Target: GrpB-like predicted nucleotidyltransferase (UPF0157 family) from *Rhizobium esperanzae*, possibly one domain of it: MDSVFRIVSHDCDEFRRERERLFIEVRNVTPVGLLLEVGSTAVPGLIGKEDIDFALIVPADQFVVARADLDKSFQRDGQQLSNFQYQGYVLPSKFDAAVQLTIRGSKFDTFQNFVSKMRRSPSLRRAYNKLKLEWDGKPMDEYRVAKRKFIEDVL
Starting binder, a nanobody numbered sequentially along the chain: DVQLQESGGGSVQAGGSLTLSCTASGLYIRYYIMGWYRQAPGKERELIATITNGGSIKYKDSVQGRFIITRDNTGDNTKSTVTLQMNRLKPEDTAVYYCNTYRQRTGTQTWGQGTRVTVSS

The predicted pose of the binder on its target:
């Protein structure tokens, strides 16, 4: 038996202020690259806004410097992929907050494209919300497969 | 890796109360959703309650108002203790209760060994 997926949303002022605080904290740590809020919190009208997600998109020649900057202040997320084109970091918070360092134009640089498509399409937003509602209370591992396929189909 | 320690099971008469406890230890435990499941004899395991590190709570309808989940993240963010206070217990609450943790970002899950609760009429 598997744990179940649950829709969680933080629509309170505390969650908003924490997202704002963390954005500034990351910007203070490294001056390089494009820092974006991504994920459900970056798209008005999506449900399930429980995690805080940032992408830091850098030119290839700035990856090592950005990684060195982030390493000074944040812990690498050992539960996520790590290679020479991608590094996830845990941002200290009461919420699960992360920044994903990626090289611009690499196969990992998909966050802005997904957010942009979701922002432009009411039908995609409705489909993503419907997916989450259909899986609420169902096995987490199966939800994650369905979510991955949805995201891949959008990109 | 997450380590779980459960306690608090036992026998009680209908109308009584019991409190279950689960201490989770792990480097990323502050990001995990914690919860309680139960499995009655011959039944499927079912979700009872979840609580996030930030305190967001969801209950199964059949226990709403009777069960109270709380979470304490004191100390160094590598430990969390979740408590399930079970009030006005009924014979149909008889089950093995399992603590569960999972991190939605990664899908990482850990299950406790289970603690037995018996409610006699």
């Amino acid at each position: 038996m598997d744990s179940v997926f649950r829709i969680v949303s933080h629509d309170c002022d505390e969650f908003r202020r924490e997202r704002e605080r963390l954005f500034i904290e990351v910007r203070n740590v490294t001056p390089v690259g494009l820092l974006l809020e991504v994920g459900s919190t970056a798209v008005p009208g999506l449900i399930g806004k429980e995690d805080i997600d940032f992408a830091l998109i850098v030119p290839a020649d700035q990856f090592v410097v950005a990684r060195a900057d982030l390493d000074k202040s944040f812990q690498r997320d050992g539960q996520q992929l790590s290679n020479f084109q991608y590094q996830g970091y845990v941002l200290p918070s009461k919420f699960d907050a992360a920044v994903q360092l990626t090289i611009r134009g690499s196969k990992f640089d998909t966050f802005q494209n997904f957010v942009s498509k979701m922002r432009r399409s009411p039908s995609l937003r409705r489909a993503y919300n419907k997916l989450k509602l259909e899986w609420d209370g169902k096995p987490m591992d199966e939800y994650r497969v369905a979510k991955r396929k949805f995201i891949e189909d959008v990109l | 890796d997450v380590q779980l320690q459960e306690s608090g099971g036992g026998s009680v008469q209908a109308g009584g109360s019991l409190t279950l406890s689960c201490t989770a230890s792990g480097l990323y435990i502050r990001y995990y959703i914690m919860g309680w499941y139960r499995q009655a004899p011959g039944k499927e395991r079912e979700l009872i309650a979840t609580i996030t590190n930030g305190g967001s709570i969801k209950y199964k309808d059949s226990v709403q108002g009777r069960f109270i989940i709380t979470r304490d993240n004191t100390g160094d963010n590598t430990k969390s203790t979740v408590t399930l206070q079970m009030n006005r217990l009924k014979p149909e609450d008889t089950a093995v209760y399992y603590c569960n943790t999972y991190r939605q970002r990664t899908g990482t899950q850990t299950w406790g060994q289970g603690t037995r609760v018996t409610v006699s009429s």

The structures and binding outcomes described here are all computer predictions, and none has been measured in the laboratory.

## Trial 1: G107N

The mutation G107N replaces the binder's Gly107, in CDR3, with asparagine. The variant is predicted to bind worse, so the starting design remains the parent. In the parent, Gly107 makes only slight contact with the target's Arg144. The variant has no reliably predicted binding pose, so its contacts cannot be compared. One possible reason is size: asparagine puts a sizeable polar side chain where glycine has none.

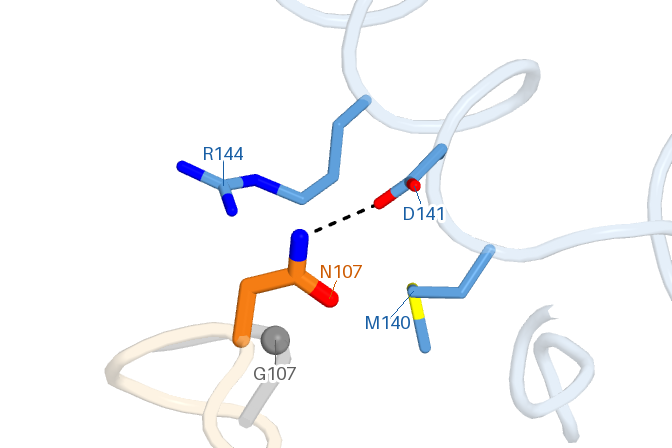
Close-up of G107N, with the old side chain gray, the new one orange and target residues Met140, Asp141 and Arg144 blue. Each close-up shows one of several predicted models, with close polar atoms joined by dashes; the discussion ignores those that don't recur across predictions.

## Trial 2: R105W

R105W puts tryptophan in place of Arg105, also in CDR3. Predicted binding is far weaker, and the parent stays as it was. Arg105 forms salt bridges with the target's Asp53 and Asp96, and its side chain hydrogen-bonds to the backbone of Ile52 and Asp96. It also lies against Asp96 and Ala98. The model finds no dependable pose for the tryptophan variant. The likely reason is charge: tryptophan is large but neutral, so it cannot form salt bridges with these aspartates.

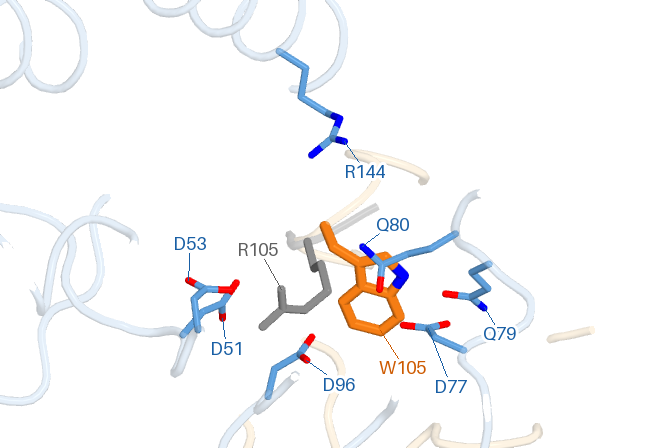
Close-up of R105W, laid onto the earlier design's pose, with target residues including Asp51, Asp53, Asp96 and Arg144.

## Trial 3: G54P

G54P changes Gly54, in CDR2, to proline. The variant outperforms the parent in silico and becomes the new parent. Gly54 has no steady contact with the target, whereas Pro54 rests against His10, Lys94 and Phe95. Elsewhere, the binder's Arg105 gains a salt bridge with Asp51. A plausible reason is that proline supplies a nonpolar surface that glycine lacks.

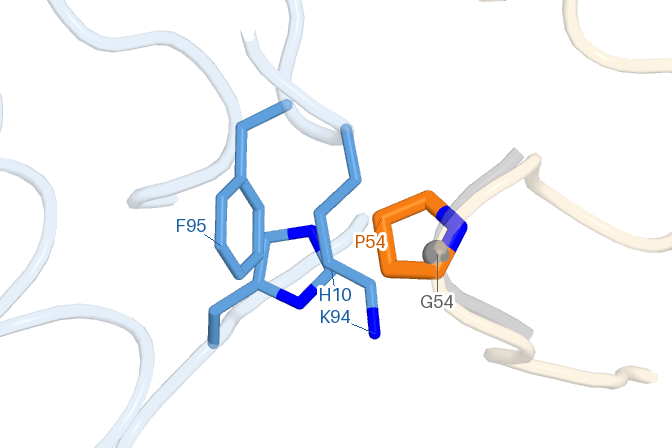
Close-up of G54P, with target residues His10, Lys94 and Phe95.

## Trial 4: Y102L

Y102L swaps the CDR3 residue Tyr102 for leucine. This mutation is predicted to stabilize the complex, and the variant is carried forward as the parent. Both side chains touch the target's Ser3 and Met140, so the direct contacts hardly change. Around them, Tyr28 gains contact with Pro92, Ile33 with Arg6, and Tyr37 with Ser3, while Tyr28 loses its hydrogen bonds to the backbone of Arg76 and Gly78 and its contact with Gln79. Leucine's nonpolar side chain may simply suit Met140 well, but the contacts do not settle the matter.

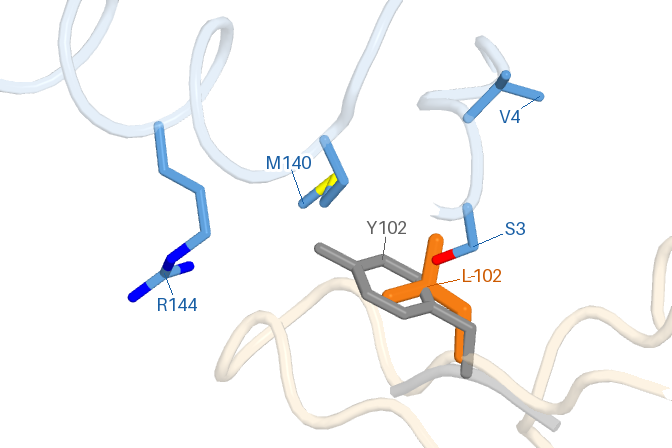
Close-up of Y102L, with target residues Ser3, Val4, Met140 and Arg144.

## Trial 5: P54S

P54S returns to CDR2 and replaces Pro54 with serine. Predicted binding is weaker, so Pro54 stays in the parent. There, proline sits against Val8 and His10; serine touches Val8, Ser9 and His10 only lightly. Asn100 gains a hydrogen bond to Ser3, but Gln104 loses one to Glu50. Serine is smaller and more polar, which probably makes it a poorer partner for Val8.

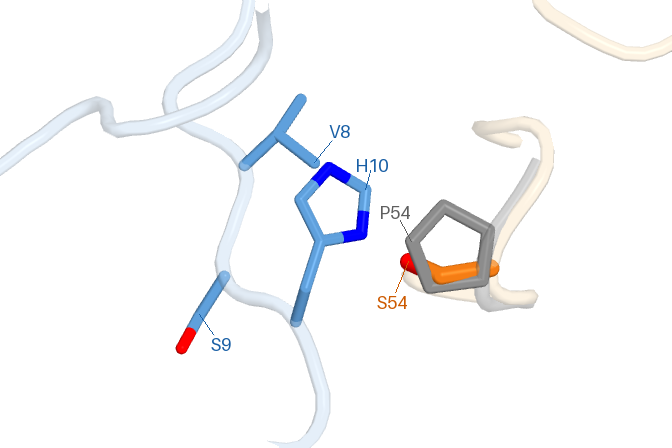
Close-up of P54S, with target residues Val8, Ser9 and His10.

## Trial 6: Y31E, R103H, Q104M

Three mutations arrive together: Y31E in CDR1, and R103H and Q104M in CDR3. The combination is predicted to bind far worse than the parent, which is kept. In the parent, Tyr31 lies against Lys94, Phe95 and Asp96. Arg103 forms salt bridges with Asp77 and Asp96 and hydrogen-bonds to Gln79. Gln104 contacts Phe5 and Met140, and its side chain hydrogen-bonds to Glu50 and the backbone of Arg6. The variant has no trustworthy pose. Weakened charge pairing with the aspartates is one possible cause, but the trial cannot divide the blame among the three.

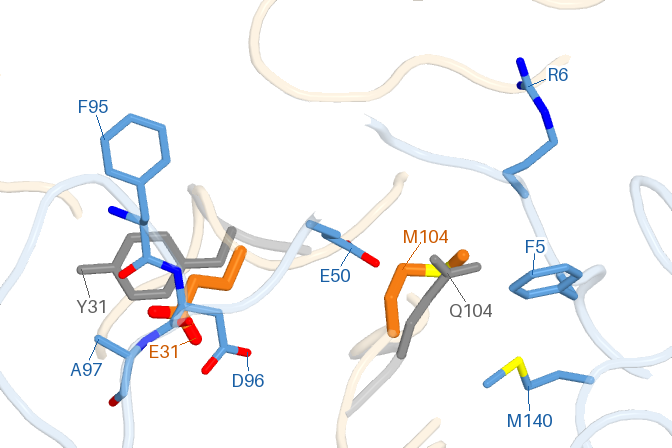
Close-up of Y31E and Q104M, laid onto the earlier design's pose, with target residues including Arg6, Glu50, Phe95 and Met140.

## Trial 7: Y28F

Y28F removes the hydroxyl group from Tyr28 in CDR1. The variant is predicted to bind about as well as the parent, so the parent is unchanged. Tyr28 touches Val90 and Pro92; Phe28 keeps Val90 but loses Pro92, while Gln109 gains contact with Asp2. Since Tyr28 makes no hydrogen bond to the target in this parent, its hydroxyl probably contributes little.

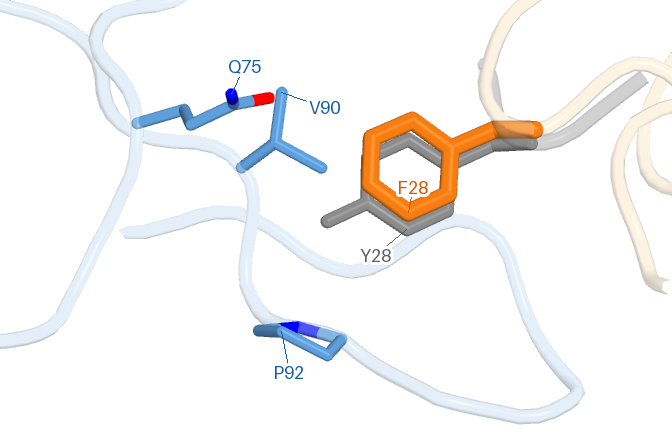
Close-up of Y28F, with target residues Gln75, Val90 and Pro92.

## Trial 8: Y32F

Y32F makes the same chemical change at another CDR1 position, Tyr32. Here the variant underperforms the parent by a wide margin in silico, and Tyr32 is retained. Tyr32 hydrogen-bonds to the target's Gln79, and Phe32 has no steady contact at all. Tyr37 also loses its contact with Ser3 and its hydrogen bond to the backbone of Val4. Lys58 gains a salt bridge with Asp136, which evidently does not compensate. The missing hydroxyl is the likeliest cause, since phenylalanine cannot replace that hydrogen bond.

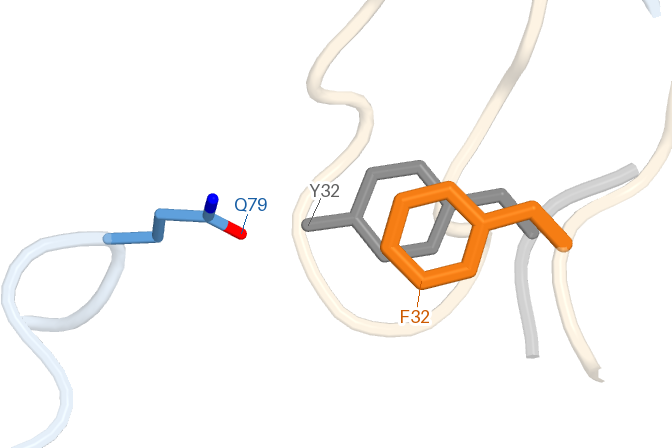
Close-up of Y32F, with target residue Gln79.

## Trial 9: Q104E

Q104E exchanges the neutral CDR3 residue Gln104 for negatively charged glutamate. The mutation is predicted to destabilize the complex, leaving the parent in place. Glu104 still touches Phe5 and Met140, and its backbone still hydrogen-bonds to Arg144. However, the side-chain hydrogen bonds to Glu50 and the backbone of Arg6 are gone. The new negative charge lies close to the target's Glu50 and Asp51, so repulsion is a reasonable explanation.

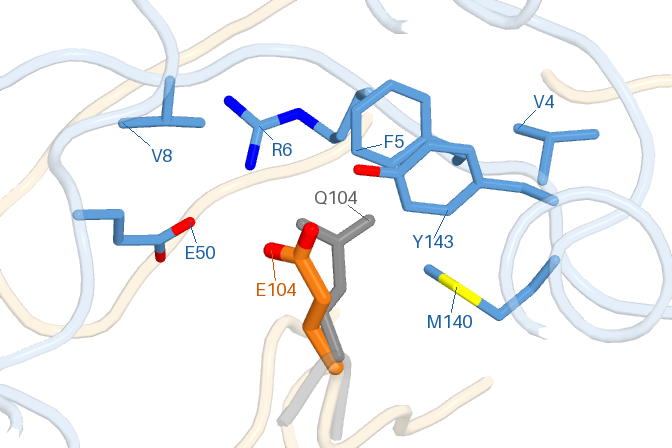
Close-up of Q104E, with target residues including Phe5, Arg6, Glu50 and Met140.

## Trial 10: L27Y, Y31V, G107S

This trial combines L27Y and Y31V, both in CDR1, with G107S in CDR3. Together they are predicted to bind better than the parent, and the triple variant takes its place. Leu27 only grazes Gln75, while Tyr27 lies against it and hydrogen-bonds to it. Val31 keeps Tyr31's contacts with Phe95 and Asp96 but not the one with Lys94. Ser107 gains a hydrogen bond to Arg144. New polar contacts at positions 27 and 107 may help, but no single mutation can claim the gain.

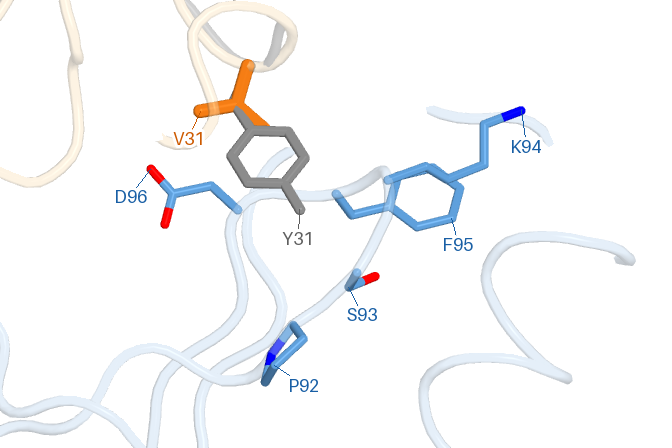
Close-up of Y31V, with target residues Pro92, Ser93, Lys94, Phe95 and Asp96.

## Trial 11: R105Q

R105Q replaces Arg105 with glutamine, which is polar but uncharged. Predicted binding is far weaker, so the parent keeps its arginine. In this parent, Arg105 forms salt bridges with Asp51, Asp53 and Asp96, and its side chain hydrogen-bonds to the backbone of Ile52 and Asp96. No dependable pose emerges for the variant. Glutamine can form hydrogen bonds but not salt bridges, which suggests that polarity without positive charge is not enough here.

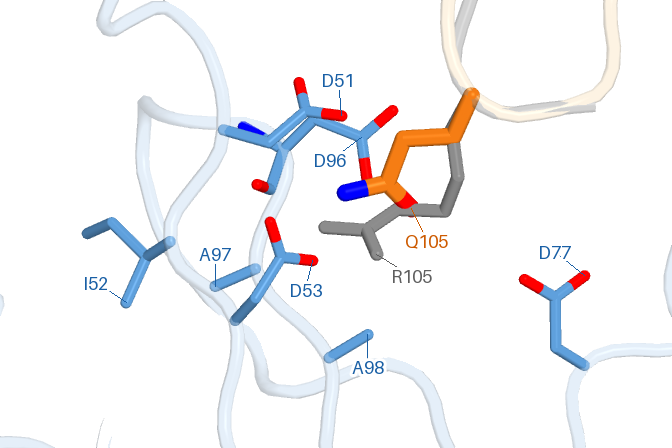
Close-up of R105Q, laid onto the earlier design's pose, with target residues including Asp51, Ile52, Asp53 and Asp96.

## Trial 12: Q104S

Q104S shortens Gln104 to serine. The variant is predicted to bind far worse, and the parent is retained. Gln104 touches Phe5 and Met140 and hydrogen-bonds through its side chain to Glu50 and the backbone of Arg6. With Ser104, all of these disappear, leaving only a hydrogen bond from the residue's own backbone to Arg144. Serine is polar too, but it is probably too small to replace glutamine's contacts.

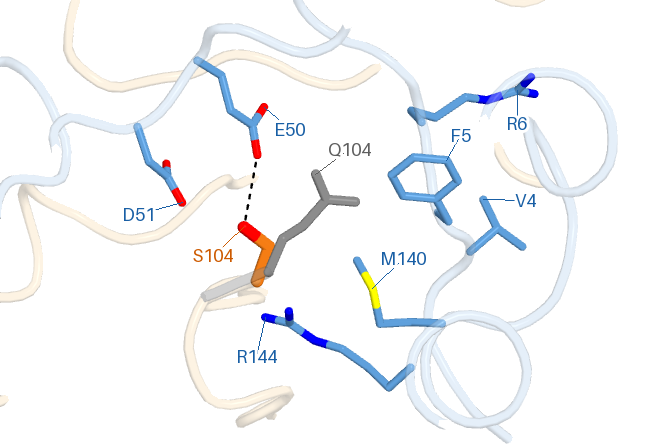
Close-up of Q104S, with target residues including Phe5, Arg6, Glu50 and Arg144.

## Trial 13: I29A, Q104E, T106S

Here I29A in CDR1 joins Q104E and T106S in CDR3. The trio underperforms heavily in silico, so the parent does not change. Ile29 has no steady contact with the target. Gln104 holds the contacts described above, and Thr106 touches Gln79 and hydrogen-bonds to it. The variant yields no reliable pose. Negative charge at position 104, near Glu50, may contribute, as Q104E alone was also predicted to weaken binding, but the separate effects of I29A and T106S remain unknown.

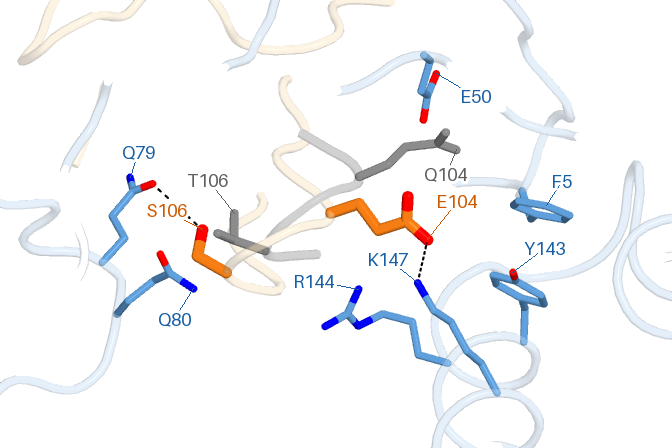
Close-up of Q104E and T106S, with target residues including Glu50, Gln79 and Arg144.

## Trial 14: R105L

R105L puts leucine at position 105. The mutation is predicted to destabilize the complex severely, and Arg105 stays. The parent's arginine has the same salt bridges to Asp51, Asp53 and Asp96 as before, and the variant again lacks a credible pose. Leucine is nonpolar and uncharged, so it probably leaves these acidic residues without a partner.

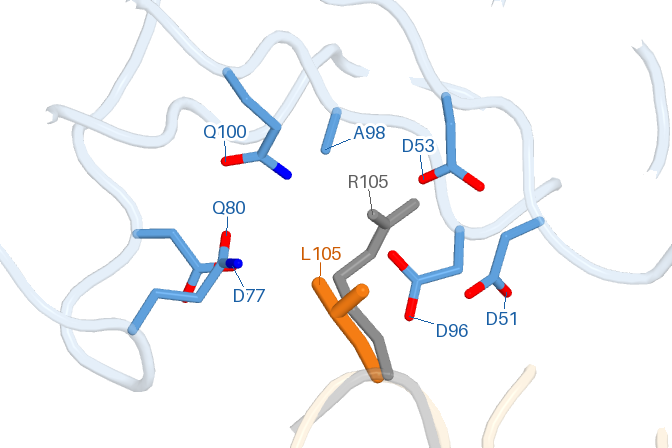
Close-up of R105L, laid onto the earlier design's pose, with target residues including Asp51, Asp53, Asp96 and Ala98.

## Trial 15: S56W

S56W replaces a small CDR2 residue, Ser56, with tryptophan. Predicted binding is much weaker than the parent's, so Ser56 remains. Ser56 hydrogen-bonds to Arg6. Trp56 instead touches Val8, Ser9 and His10 and hydrogen-bonds to the backbone of Ser9. Meanwhile, Arg30 loses contact with Lys94, Val31 with Phe95, and Ile33 with Arg6. The bulk of tryptophan may disturb its surroundings, outweighing its own new contacts.

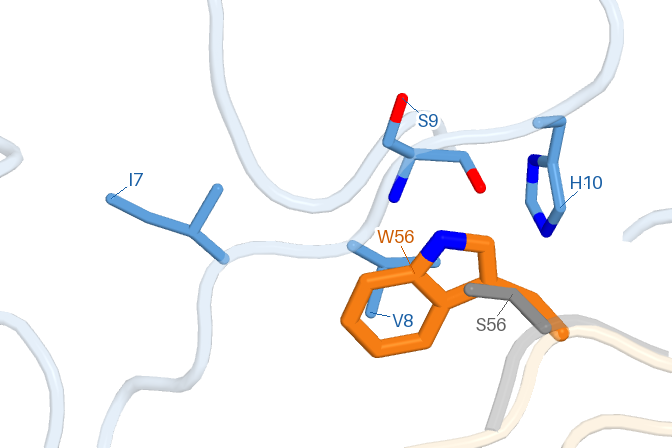
Close-up of S56W, with the old binder laid onto the new pose and target residues Ile7, Val8, Ser9 and His10.

## Trial 16: S107D

S107D gives position 107 a negative charge. The variant is predicted to bind far worse, leaving the parent as it was. Ser107 hydrogen-bonds to Arg144. Asp107 forms a salt bridge with Arg144 and a hydrogen bond to Ser3, but it also sits near the target's Asp141, a like charge. Tyr37 loses its contact with Ser3 and its hydrogen bond to the backbone of Val4. Repulsion from Asp141 may matter, though the contacts do not fully explain so large a drop.

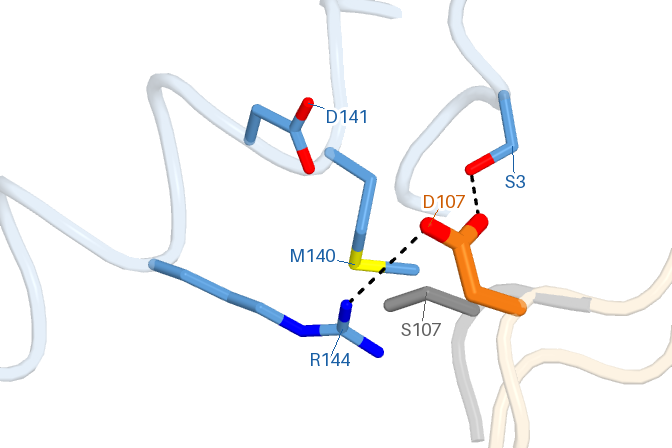
Close-up of S107D, with target residues Ser3, Met140, Asp141 and Arg144.

## Trial 17: R103N

R103N changes Arg103 in CDR3 to asparagine. The variant falls far below the parent in silico, and Arg103 is kept. Arg103 forms salt bridges with the target's Asp77 and Asp96 and hydrogen-bonds to Gln79. The model gives no reliable pose for the variant. Asparagine is shorter and neutral, so the loss of positive charge is the likely problem.

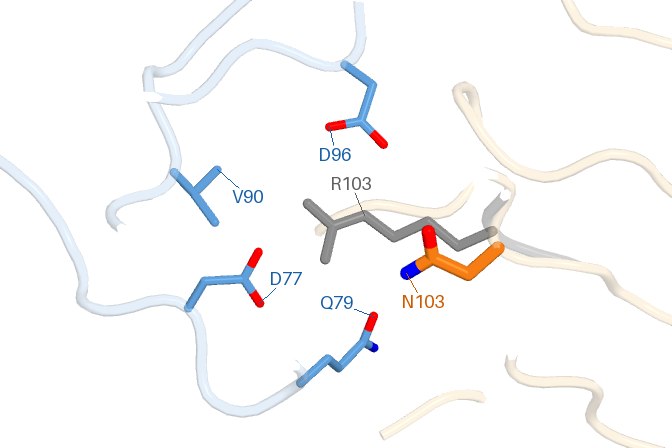
Close-up of R103N, laid onto the earlier design's pose, with target residues Asp77, Gln79, Val90 and Asp96.

## Trial 18: S107L

S107L places a nonpolar leucine at position 107. It is predicted to bind worse, and the parent stands. Leu107 touches Met140 and Arg144 but loses serine's hydrogen bond to Arg144. Nearby, the backbone of Arg105 also loses its hydrogen bond to Arg144, and Tyr27 no longer rests against Gln75. Leucine cannot form a side-chain hydrogen bond, which may explain the decline.

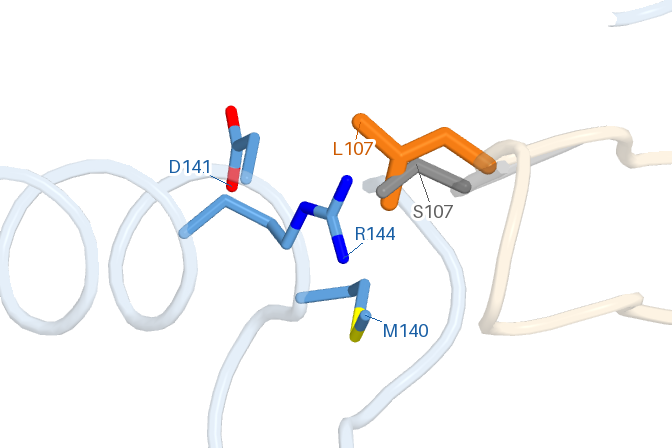
Close-up of S107L, with target residues Met140, Asp141 and Arg144.

The best design overall is the triple variant from Trial 10. Relative to the starting nanobody it carries L27Y, Y31V, G54P, Y102L and G107S, and its predicted binding is far stronger.

Final binder: DVQLQESGGGSVQAGGSLTLSCTASGYYIRVYIMGWYRQAPGKERELIATITNPGSIKYKDSVQGRFIITRDNTGDNTKSTVTLQMNRLKPEDTAVYYCNTLRQRTSTQTWGQGTRVTVSS

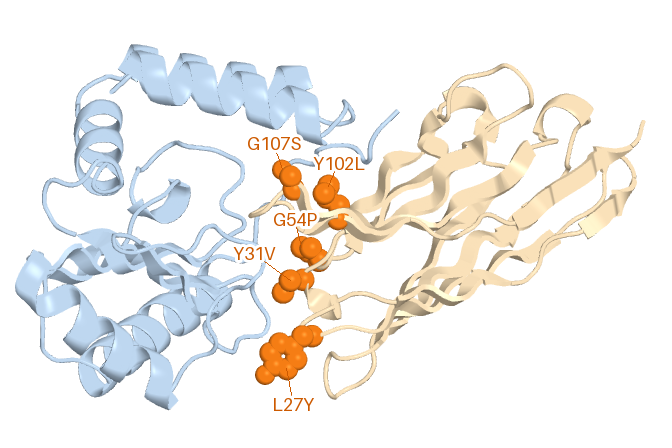
The whole final complex, with the target pale blue, the binder pale orange and the side chains that differ from the start shown as orange spheres.

## What this target wants from a binder

The predictions favor positive charge opposite the target's acidic patch. Arg105 faces Asp51, Asp53 and Asp96, and tryptophan, glutamine and leucine all fail badly there in silico. Arg103 faces Asp77 and Asp96, and asparagine is a similarly poor substitute; histidine was tried only alongside other mutations.

Between these arginines, position 104 favors a neutral, polar side chain long enough to reach Glu50 and the backbone of Arg6. Serine appears too small, and glutamate brings an unwelcome negative charge. Methionine was tested only in a combination.

In CDR1, Tyr32 needs its hydroxyl for Gln79, whereas Tyr28 can apparently do without its own. Tyrosine at position 27 and valine at 31 belong to a successful trio, so their individual value is uncertain.

In CDR2, proline is favored at position 54 over both glycine and serine, near Val8 and His10. Position 56 favors small, polar serine over bulky tryptophan. In CDR3, leucine is preferred to tyrosine at 102, beside Ser3 and Met140.

Position 107 seems to suit serine, which can hydrogen-bond to Arg144, although serine was introduced only with two other mutations. Asparagine was predicted to be worse than glycine there, and aspartate and leucine worse than serine. Overall, the predictions advise against removing the arginines, adding negative charge near Glu50 or Asp141, or judging a mutation only by the number of contacts it gains.